# Mutating an antibody Fv against a head decoration protein

A loop threonine, the middle one of three in a row, marked the site on the target, a head decoration protein from Alphaproteobacteria. All structures and outcomes here were predicted by computation, and none was checked by experiment.

Target sequence: MGIVFQEGRHAGEFLVSEGNGNIARETGTIKAGVGHLEAGAVLGQITADKTFVPVNPDATDGSQTAKAILFAGVNATTTAQRATLMVRLCEVNAEALVWPSGTTGAEIAAALAQLADHFIIAR

Starting Fv: VH: EVQLVESGGDLVKPGGSLKLSCAASRFTIKNKGLSWVRQTPDKRLEWVATITAYSGETYYPDSVKGRFTISRDNAKNTLYLQMSSLRSEDTAMYYCARNLDPENLYWGQGTSVTVSS VL: DVVMTQTPLSLPVSLGDQASISCRSSQSLLYDDGYNYLHWYLQKPGQSPKVLMYKVSIRKSGVSDRFSGSGSGTDFTLKISRVEAEDLGVYFCSQTYDDPLTFGAGTKLELK

Here is the predicted structure of the unmutated complex.
Amino acid sequence: MGIVFQEGRHAGEFLVSEGNGNIARETGTIKAGVGHLEAGAVLGQITADKTFVPVNPDATDGSQTAKAILFAGVNATTTAQRATLMVRLCEVNAEALVWPSGTTGAEIAAALAQLADHFIIAR
Amino acid sequence: EVQLVESGGDLVKPGGSLKLSCAASRFTIKNKGLSWVRQTPDKRLEWVATITAYSGETYYPDSVKGRFTISRDNAKNTLYLQMSSLRSEDTAMYYCARNLDPENLYWGQGTSVTVSS
Amino acid sequence: DVVMTQTPLSLPVSLGDQASISCRSSQSLLYDDGYNYLHWYLQKPGQSPKVLMYKVSIRKSGVSDRFSGSGSGTDFTLKISRVEAEDLGVYFCSQTYDDPLTFGAGTKLELK
Repeated sequence: MGIVFQEGRHAGEFLVSEGNGNIARETGTIKAGVGHLEAGAVLGQITADKTFVPVNPDATDGSQTAKAILFAGVNATTTAQRATLMVRLCEVNAEALVWPSGTTGAEIAAALAQLADHFIIAR
Repeated sequence: EVQLVESGGDLVKPGGSLKLSCAASRFTIKNKGLSWVRQTPDKRLEWVATITAYSGETYYPDSVKGRFTISRDNAKNTLYLQMSSLRSEDTAMYYCARNLDPENLYWGQGTSVTVSS
Repeated sequence: DVVMTQTPLSLPVSLGDQASISCRSSQSLLYDDGYNYLHWYLQKPGQSPKVLMYKVSIRKSGVSDRFSGSGSGTDFTLKISRVEAEDLGVYFCSQTYDDPLTFGAGTKLELK
């Protein structure tokens, strides 16, 4: 598909505020095979290889714990992609975050608490 | 060691349908990204479909979008590719693959699909 | 999509020869991390393709040091210092710089 008439979420539109300089953001690797991820996607990190995937509360590989929020959309369908991640010290609009299909309200609340441990505060 | 075994390839006429299977063993497909890649008779390798590890979303190139459907059955540990409206250019060896990252790539042995009048 | 162009498409050799295969991409494969996301596969007769080299010059575990890769940006080369019978088959380059991954058309390494 070469043309998209309806744009997805814009980079950083979920952000309310962030710490000065480069404190809030890091570059991470999105694992190949996760598909198209939008800005605001909540991510967990695979312990074994340090790659980021959509948070998966049912996992046991590290990705069950929310650790980051994707700054700008990426396509990691067949390739791993480097991406800018919000990893600490920012405020985000909770309603602008993107969750895997079927994520329950209780799972969202738990993930937001996990992000708050790194001072990523959802409002 | 992981194993992927494709099956269901056949000779079909243009406009026909076919469903391929890929049985996985020695690993579970749950929470894994899975793909189909095909090799045409001129040896070209083309990505055909991916189903994502977590949300189960599906992705296709324009050449097969709307005609092919990738799906999985985690209970049977099996990946599927439903092909419809087949064309002669779909003639290929079809491989299933776990992860297309070169460092961790595993391919099956392939199943042959021929689309011919 | 990133187009990968391989040359030659057929490379007849004698055992013991040096062989060289070229791969060119339609855009740079170099990321800011200093790596080029260009990989090499070998498909032996009757088998599926298997990874030989990744990120230009990193050999997959178990691959002979007779294989070496070089290049950066858009131009890449795979060299075999002394061809052995086990090296015969079709060599593909591929890129994982941009989605979707794409492959070259292949180079068949075969005996004269």

Numbering runs sequentially along each chain. Binder residues are labelled HC (heavy chain) or LC (light chain), and unlabelled residues belong to the target. The starting Fv served as the first lead.

## Mutant 1

This mutant had glutamine in place of LC Asp98, which grazed Thr79 and Gln81, and leucine in place of LC Asp99, which lay against Asn75 and hydrogen-bonded to Thr77, Thr78 and Thr79. The pair seemed highly unfavorable to predicted binding and was dropped. No reliable pose emerged. Leucine cannot accept hydrogen bonds as a carboxylate does, a likely cause, though neither mutation was tested alone.

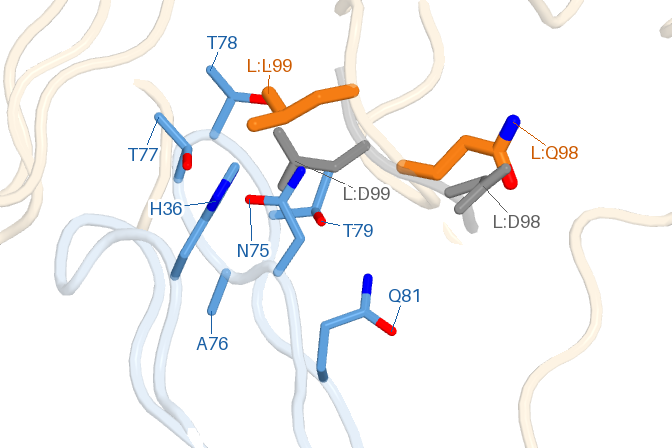
Leucine in place of LC Asp99 and glutamine in place of LC Asp98, overlaid on the earlier pose near Thr77 to Thr79, with old side chains gray, new ones orange and target residues blue. The close-ups each come from a single predicted structure, whose polar contacts are dashed; some don't hold up in repeat predictions, and the text doesn't count them.

## Mutant 2

Isoleucine went in place of HC Tyr59, which covered Gly35, His36 and Thr77 and bonded to the His36 backbone, and serine in place of LC Asp99 at the threonine loop. The variant showed much poorer predicted binding and could not be placed with confidence. Serine, although polar, was probably too short for aspartate's bonds, and losing the tyrosine may also have hurt.

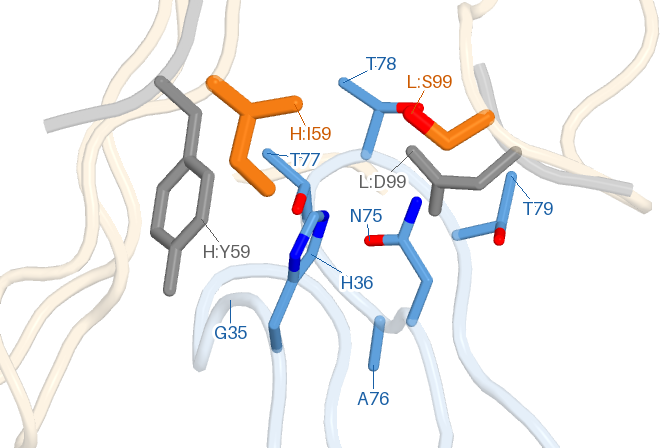
Serine in place of LC Asp99 and isoleucine in place of HC Tyr59, overlaid on the earlier pose near His36 and Thr77 to Thr79.

## Mutant 3

The mutations were tyrosine in place of HC Asn99, which brushed Ala32, and phenylalanine in place of LC Tyr31, which hydrogen-bonded to Gln81 and leaned on Arg82. With both present, the binder was predicted to fall far short of the current lead. Its pose was uncertain, leaving crowding near Ala32 and the missing LC hydroxyl as possible causes.

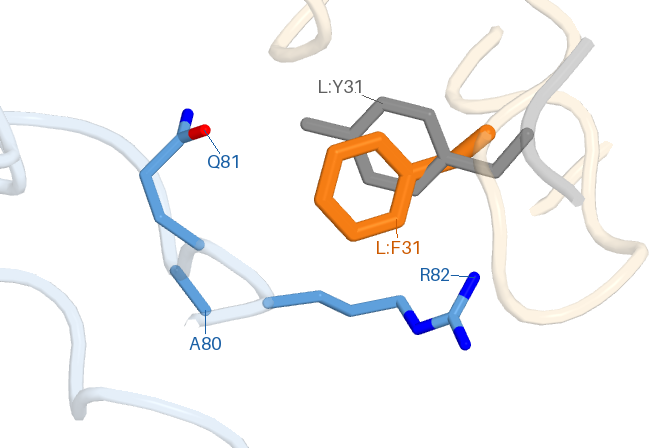
Phenylalanine in place of LC Tyr31, overlaid on the earlier pose beside Gln81 and Arg82.

## Mutant 4

Asparagine stood in place of LC Asp33, which rested on Arg82, and proline in place of LC Leu101, which held Thr78 through packing and a backbone hydrogen bond. As long as these were included, the binder was expected to trail the current lead badly. No dependable complex resulted. Proline lacks an amide hydrogen, so it may have broken that backbone bond.

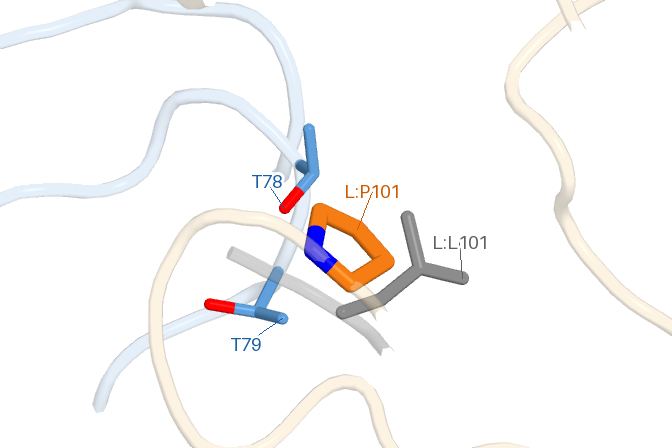
Proline in place of LC Leu101, overlaid on the earlier pose beside Thr78 and Thr79.

## Mutant 5

This mutant put tyrosine in place of LC Asp98, on the fringe of Thr79 and Gln81, and phenylalanine in place of LC Leu101, against Thr78. The combination was a large loss for modelled binding. The pose was unreliable, but the aromatic rings may have been too bulky beside the threonine loop.

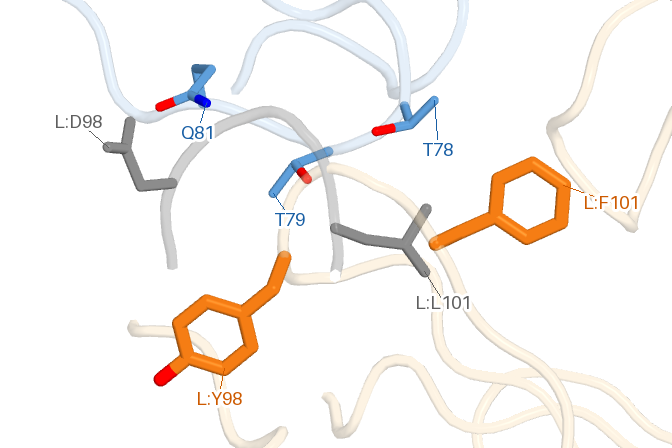
Phenylalanine in place of LC Leu101 and tyrosine in place of LC Asp98, near Thr78, Thr79 and Gln81.

## Mutant 6

Glutamine in place of HC Glu57, which skimmed His36, accompanied phenylalanine in place of LC Tyr31, the partner of Gln81 and Arg82. With these introduced, predicted affinity held about steady, and the current lead stayed. The glutamine made no lasting contact, while the phenylalanine kept Arg82 but lost the Gln81 bond. The hydroxyl thus looked dispensable, pointing to HC Tyr99 as the likelier problem in mutant 3.

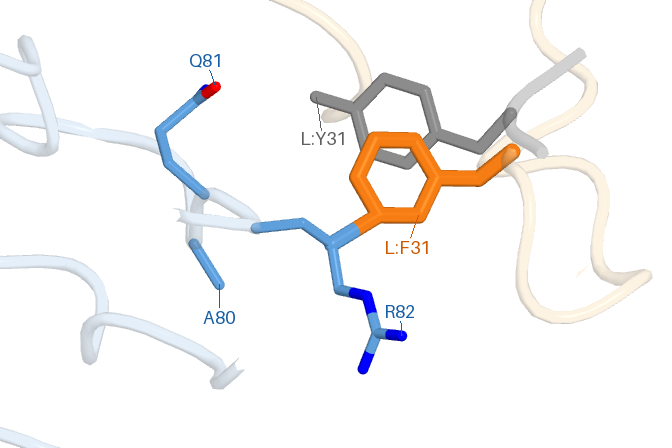
Phenylalanine in place of LC Tyr31, beside Gln81 and Arg82.

## Mutant 7

Tyrosine went in place of HC Leu100, which pressed against Thr78, and phenylalanine in place of LC Pro100, which only just reached it. In the current lead, these appeared strongly unfavorable to computed binding. No trustworthy pose was found, perhaps because the space around Thr78 could not take larger rings.

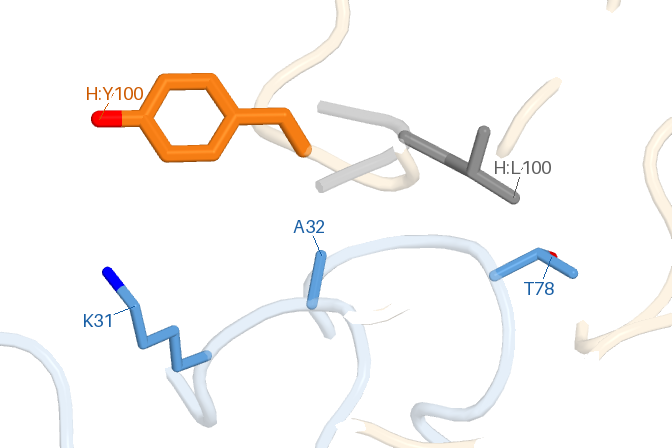
Tyrosine in place of HC Leu100, near Lys31, Ala32 and Thr78.

## Mutant 8

The mutations were aspartate in place of HC Asn104, which had no stable target contact, and glutamine in place of LC Tyr97, whose backbone bonded to Gln81. This variant showed better predicted binding and became the current lead. The backbone bond survived, and the aspartate just reached Lys31. Charge attraction may have helped, though so faint a contact explained little.

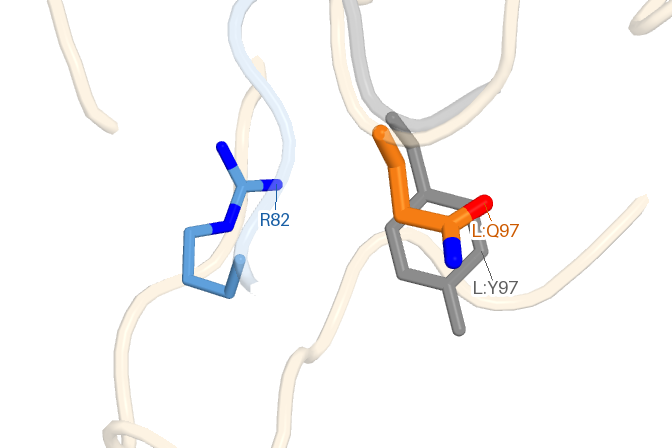
Glutamine in place of LC Tyr97, near Arg82.

## Mutant 9

Leucine stood in place of HC Ala53, which grazed Gly33, and asparagine in place of HC Ser55, which grazed Ser101. With both present, the binder was predicted to outperform the current lead, and replaced it. The leucine nestled against Gly33, Val34 and Val53 and made a backbone-to-backbone hydrogen bond with Gly33. The asparagine found no consistent partner, so filling this hydrophobic patch was the likelier explanation, though untested alone.

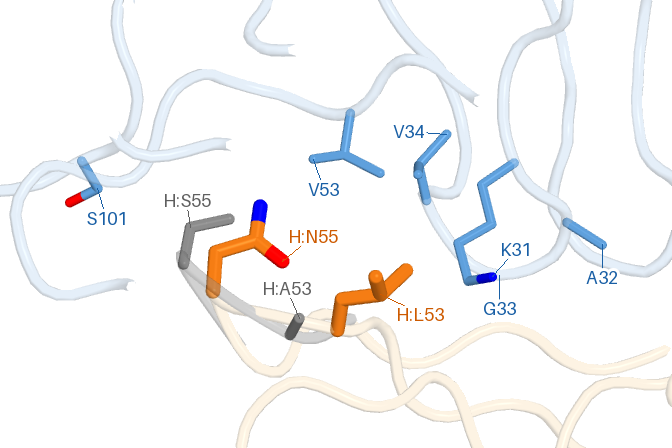
Leucine in place of HC Ala53 and asparagine in place of HC Ser55, near Gly33, Val34, Val53 and Ser101.

## Mutant 10

This mutant had serine in place of HC Thr50, which sat against Thr77, and valine in place of HC Leu100, against Thr78. As long as it carried them, the binder was expected to lag far behind the current lead. The serine only skimmed those threonines, and the valine lost steady contact. Trimming probably loosened the fit, and gains elsewhere, including a salt bridge from HC Glu103 to Arg82, did not compensate.

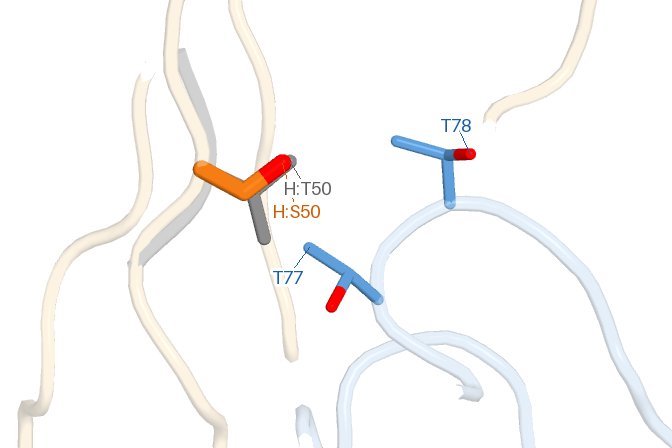
Serine in place of HC Thr50, beside Thr77 and Thr78.

## Mutant 11

Proline went in place of HC Gly33, which lightly touched the target's Gly33, and tyrosine returned in place of LC Gln97, backbone-bonded to Gln81. The pair was a loss for predicted binding. The contacts did not explain why: the proline packed against the target's Gly33, and the Gln81 bond persisted. Either backbone strain or undoing part of mutant 8 could have been responsible.

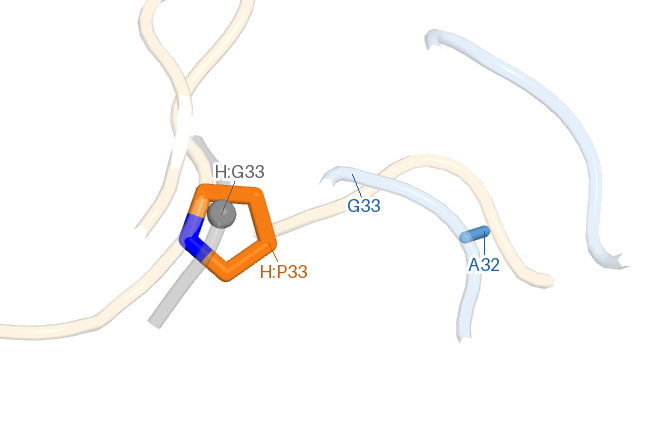
Proline in place of HC Gly33, beside the target's Ala32 and Gly33.

## Mutant 12

Isoleucine was put in place of both HC Tyr54, then lying on Pro54 and Asn56, and LC Thr96, which met Thr79. With these introduced, computed affinity fell sharply, and no pose could be trusted. The branched side chains may have failed to replace the flat ring, crowded the threonine loop, or both.

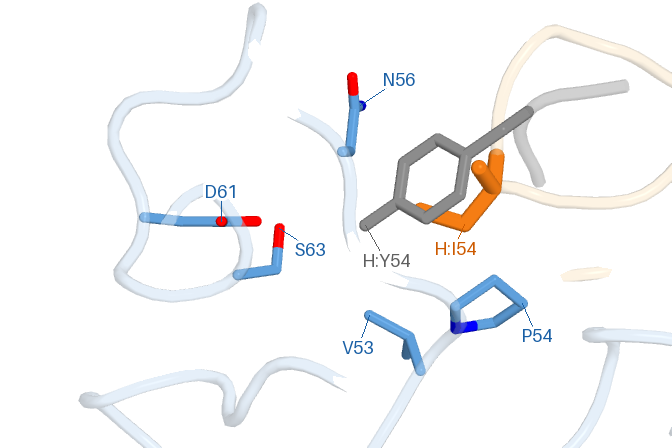
Isoleucine in place of HC Tyr54, near Val53, Pro54 and Asn56.

## Mutant 13

The mutations were proline in place of HC Asn31, which brushed Asn56, and glutamine in place of LC Tyr31, which leaned on Arg82 and bonded to its backbone. They seemed very unfavorable to modelled binding. The proline made no steady contact, and the glutamine kept only the packing. LC Asp32 gained a salt bridge to Arg82, but LC Tyr37 left that arginine, and HC Leu53 lost its Gly33 bond and Val34 contact. The proline may have disturbed the neighboring HC loop.

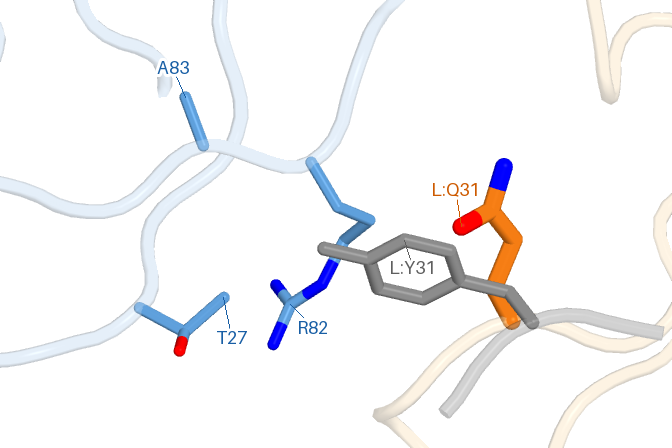
Glutamine in place of LC Tyr31, near Thr27, Arg82 and Ala83.

## Mutant 14

Tyrosine stood in place of HC Lys32, which had no regular partner, and alanine in place of HC Thr52, which rested on Val34. The variant showed better computed binding and became the current lead. The tyrosine lay against Lys31, while the alanine only skimmed Gly33 to Gly35. Exchanging a positive charge near Lys31 for a packing ring plausibly helped, though the alanine's share was unknown.

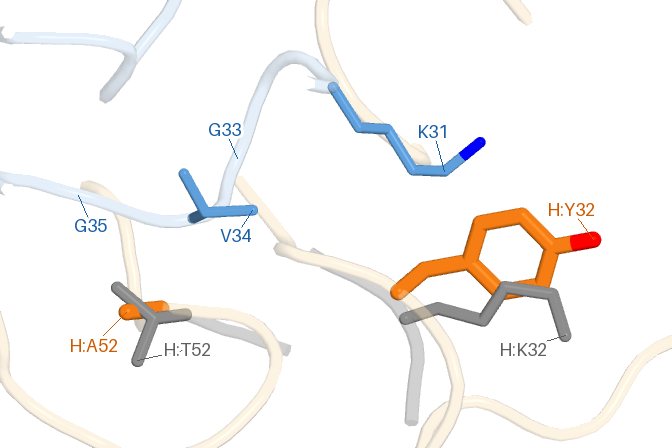
Alanine in place of HC Thr52 and tyrosine in place of HC Lys32, near Lys31 and Gly33 to Gly35.

## Mutant 15

This mutant had leucine in place of HC Tyr54, which touched Pro54, Asn56 and Pro100, and asparagine in place of HC Tyr59, which spanned Gly35, His36 and Thr77. With both present, the binder was predicted to underperform the current lead by a wide margin. The leucine still packed, against Leu37, Pro54 and Pro100, but the asparagine kept only Thr77. Losing Gly35 and the His36 backbone bond probably mattered, although contacts around Arg82 also shifted.

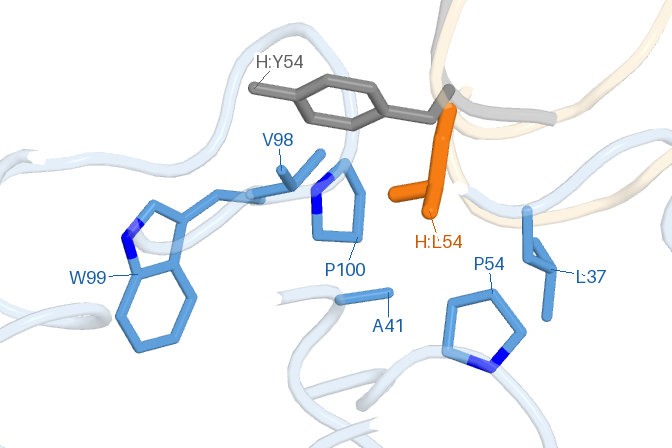
Leucine in place of HC Tyr54, near Leu37, Pro54 and Pro100, with the old binder overlaid on the new pose.

## Mutant 16

Aspartate went in place of LC Tyr31, which lay against Arg82, and valine in place of LC Leu101, backbone-bonded to Thr78. As long as both were included, the binder was expected to outbind the current lead, and they were kept. The aspartate formed a salt bridge with Arg82, and the valine packed against Thr78 with the bond intact. LC Gln97 also bonded to Arg82, and HC Asp104 formed a salt bridge with Lys31. Better charge pairing and a snug valine may both have contributed.

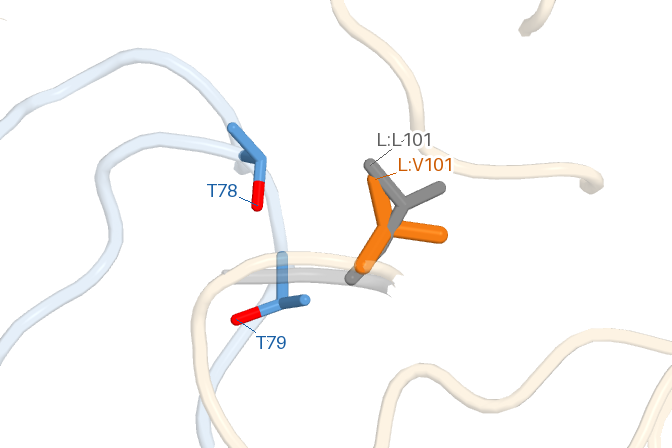
Valine in place of LC Leu101, beside Thr78 and Thr79.

## The final design and what the target favored

Mutant 16, which inherited the mutations of mutants 8, 9 and 14, was the best overall. It was predicted to bind far better than the start, with a confidently modelled interface.

Final Fv: VH: EVQLVESGGDLVKPGGSLKLSCAASRFTIKNYGLSWVRQTPDKRLEWVATIALYNGETYYPDSVKGRFTISRDNAKNTLYLQMSSLRSEDTAMYYCARNLDPEDLYWGQGTSVTVSS VL: DVVMTQTPLSLPVSLGDQASISCRSSQSLLDDDGYNYLHWYLQKPGQSPKVLMYKVSIRKSGVSDRFSGSGSGTDFTLKISRVEAEDLGVYFCSQTQDDPVTFGAGTKLELK

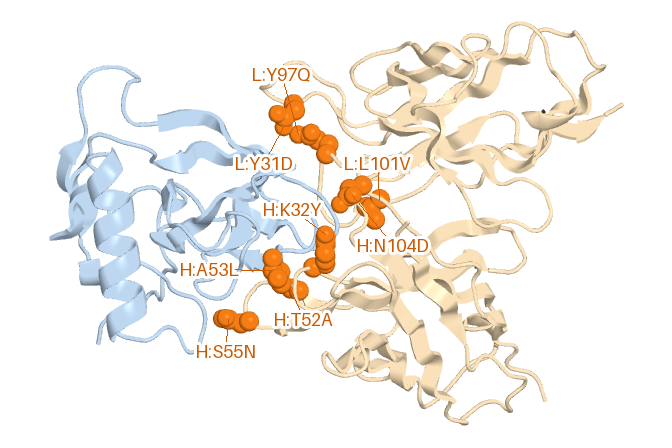
The final complex, with the target pale blue, the binder pale orange and side chains that differ from the start as orange spheres.

The predictions favored a close fit around Thr77 to Thr79: a hydrogen-bonding aspartate at LC 99, threonines at HC 50 and LC 96, leucine at HC 100, and valine or leucine at LC 101. Nearby, they favored leucine at HC 53 against Val34 and Val53, and tyrosines at HC 54 and HC 59 against Pro54 and His36. The target's basic residues were best met by acids and rings: LC Asp31, LC Asp33 and LC Tyr37 at Arg82, and HC Asp104 and HC Tyr32 at Lys31.

Because mutations came in pairs, these preferences remained inferences. The predictions argued against replacing LC Asp99 or the tyrosines at HC 54 and HC 59, adding aromatic bulk around Thr78, trimming HC Thr50 and HC Leu100, and introducing proline at HC 31, HC 33 or LC 101.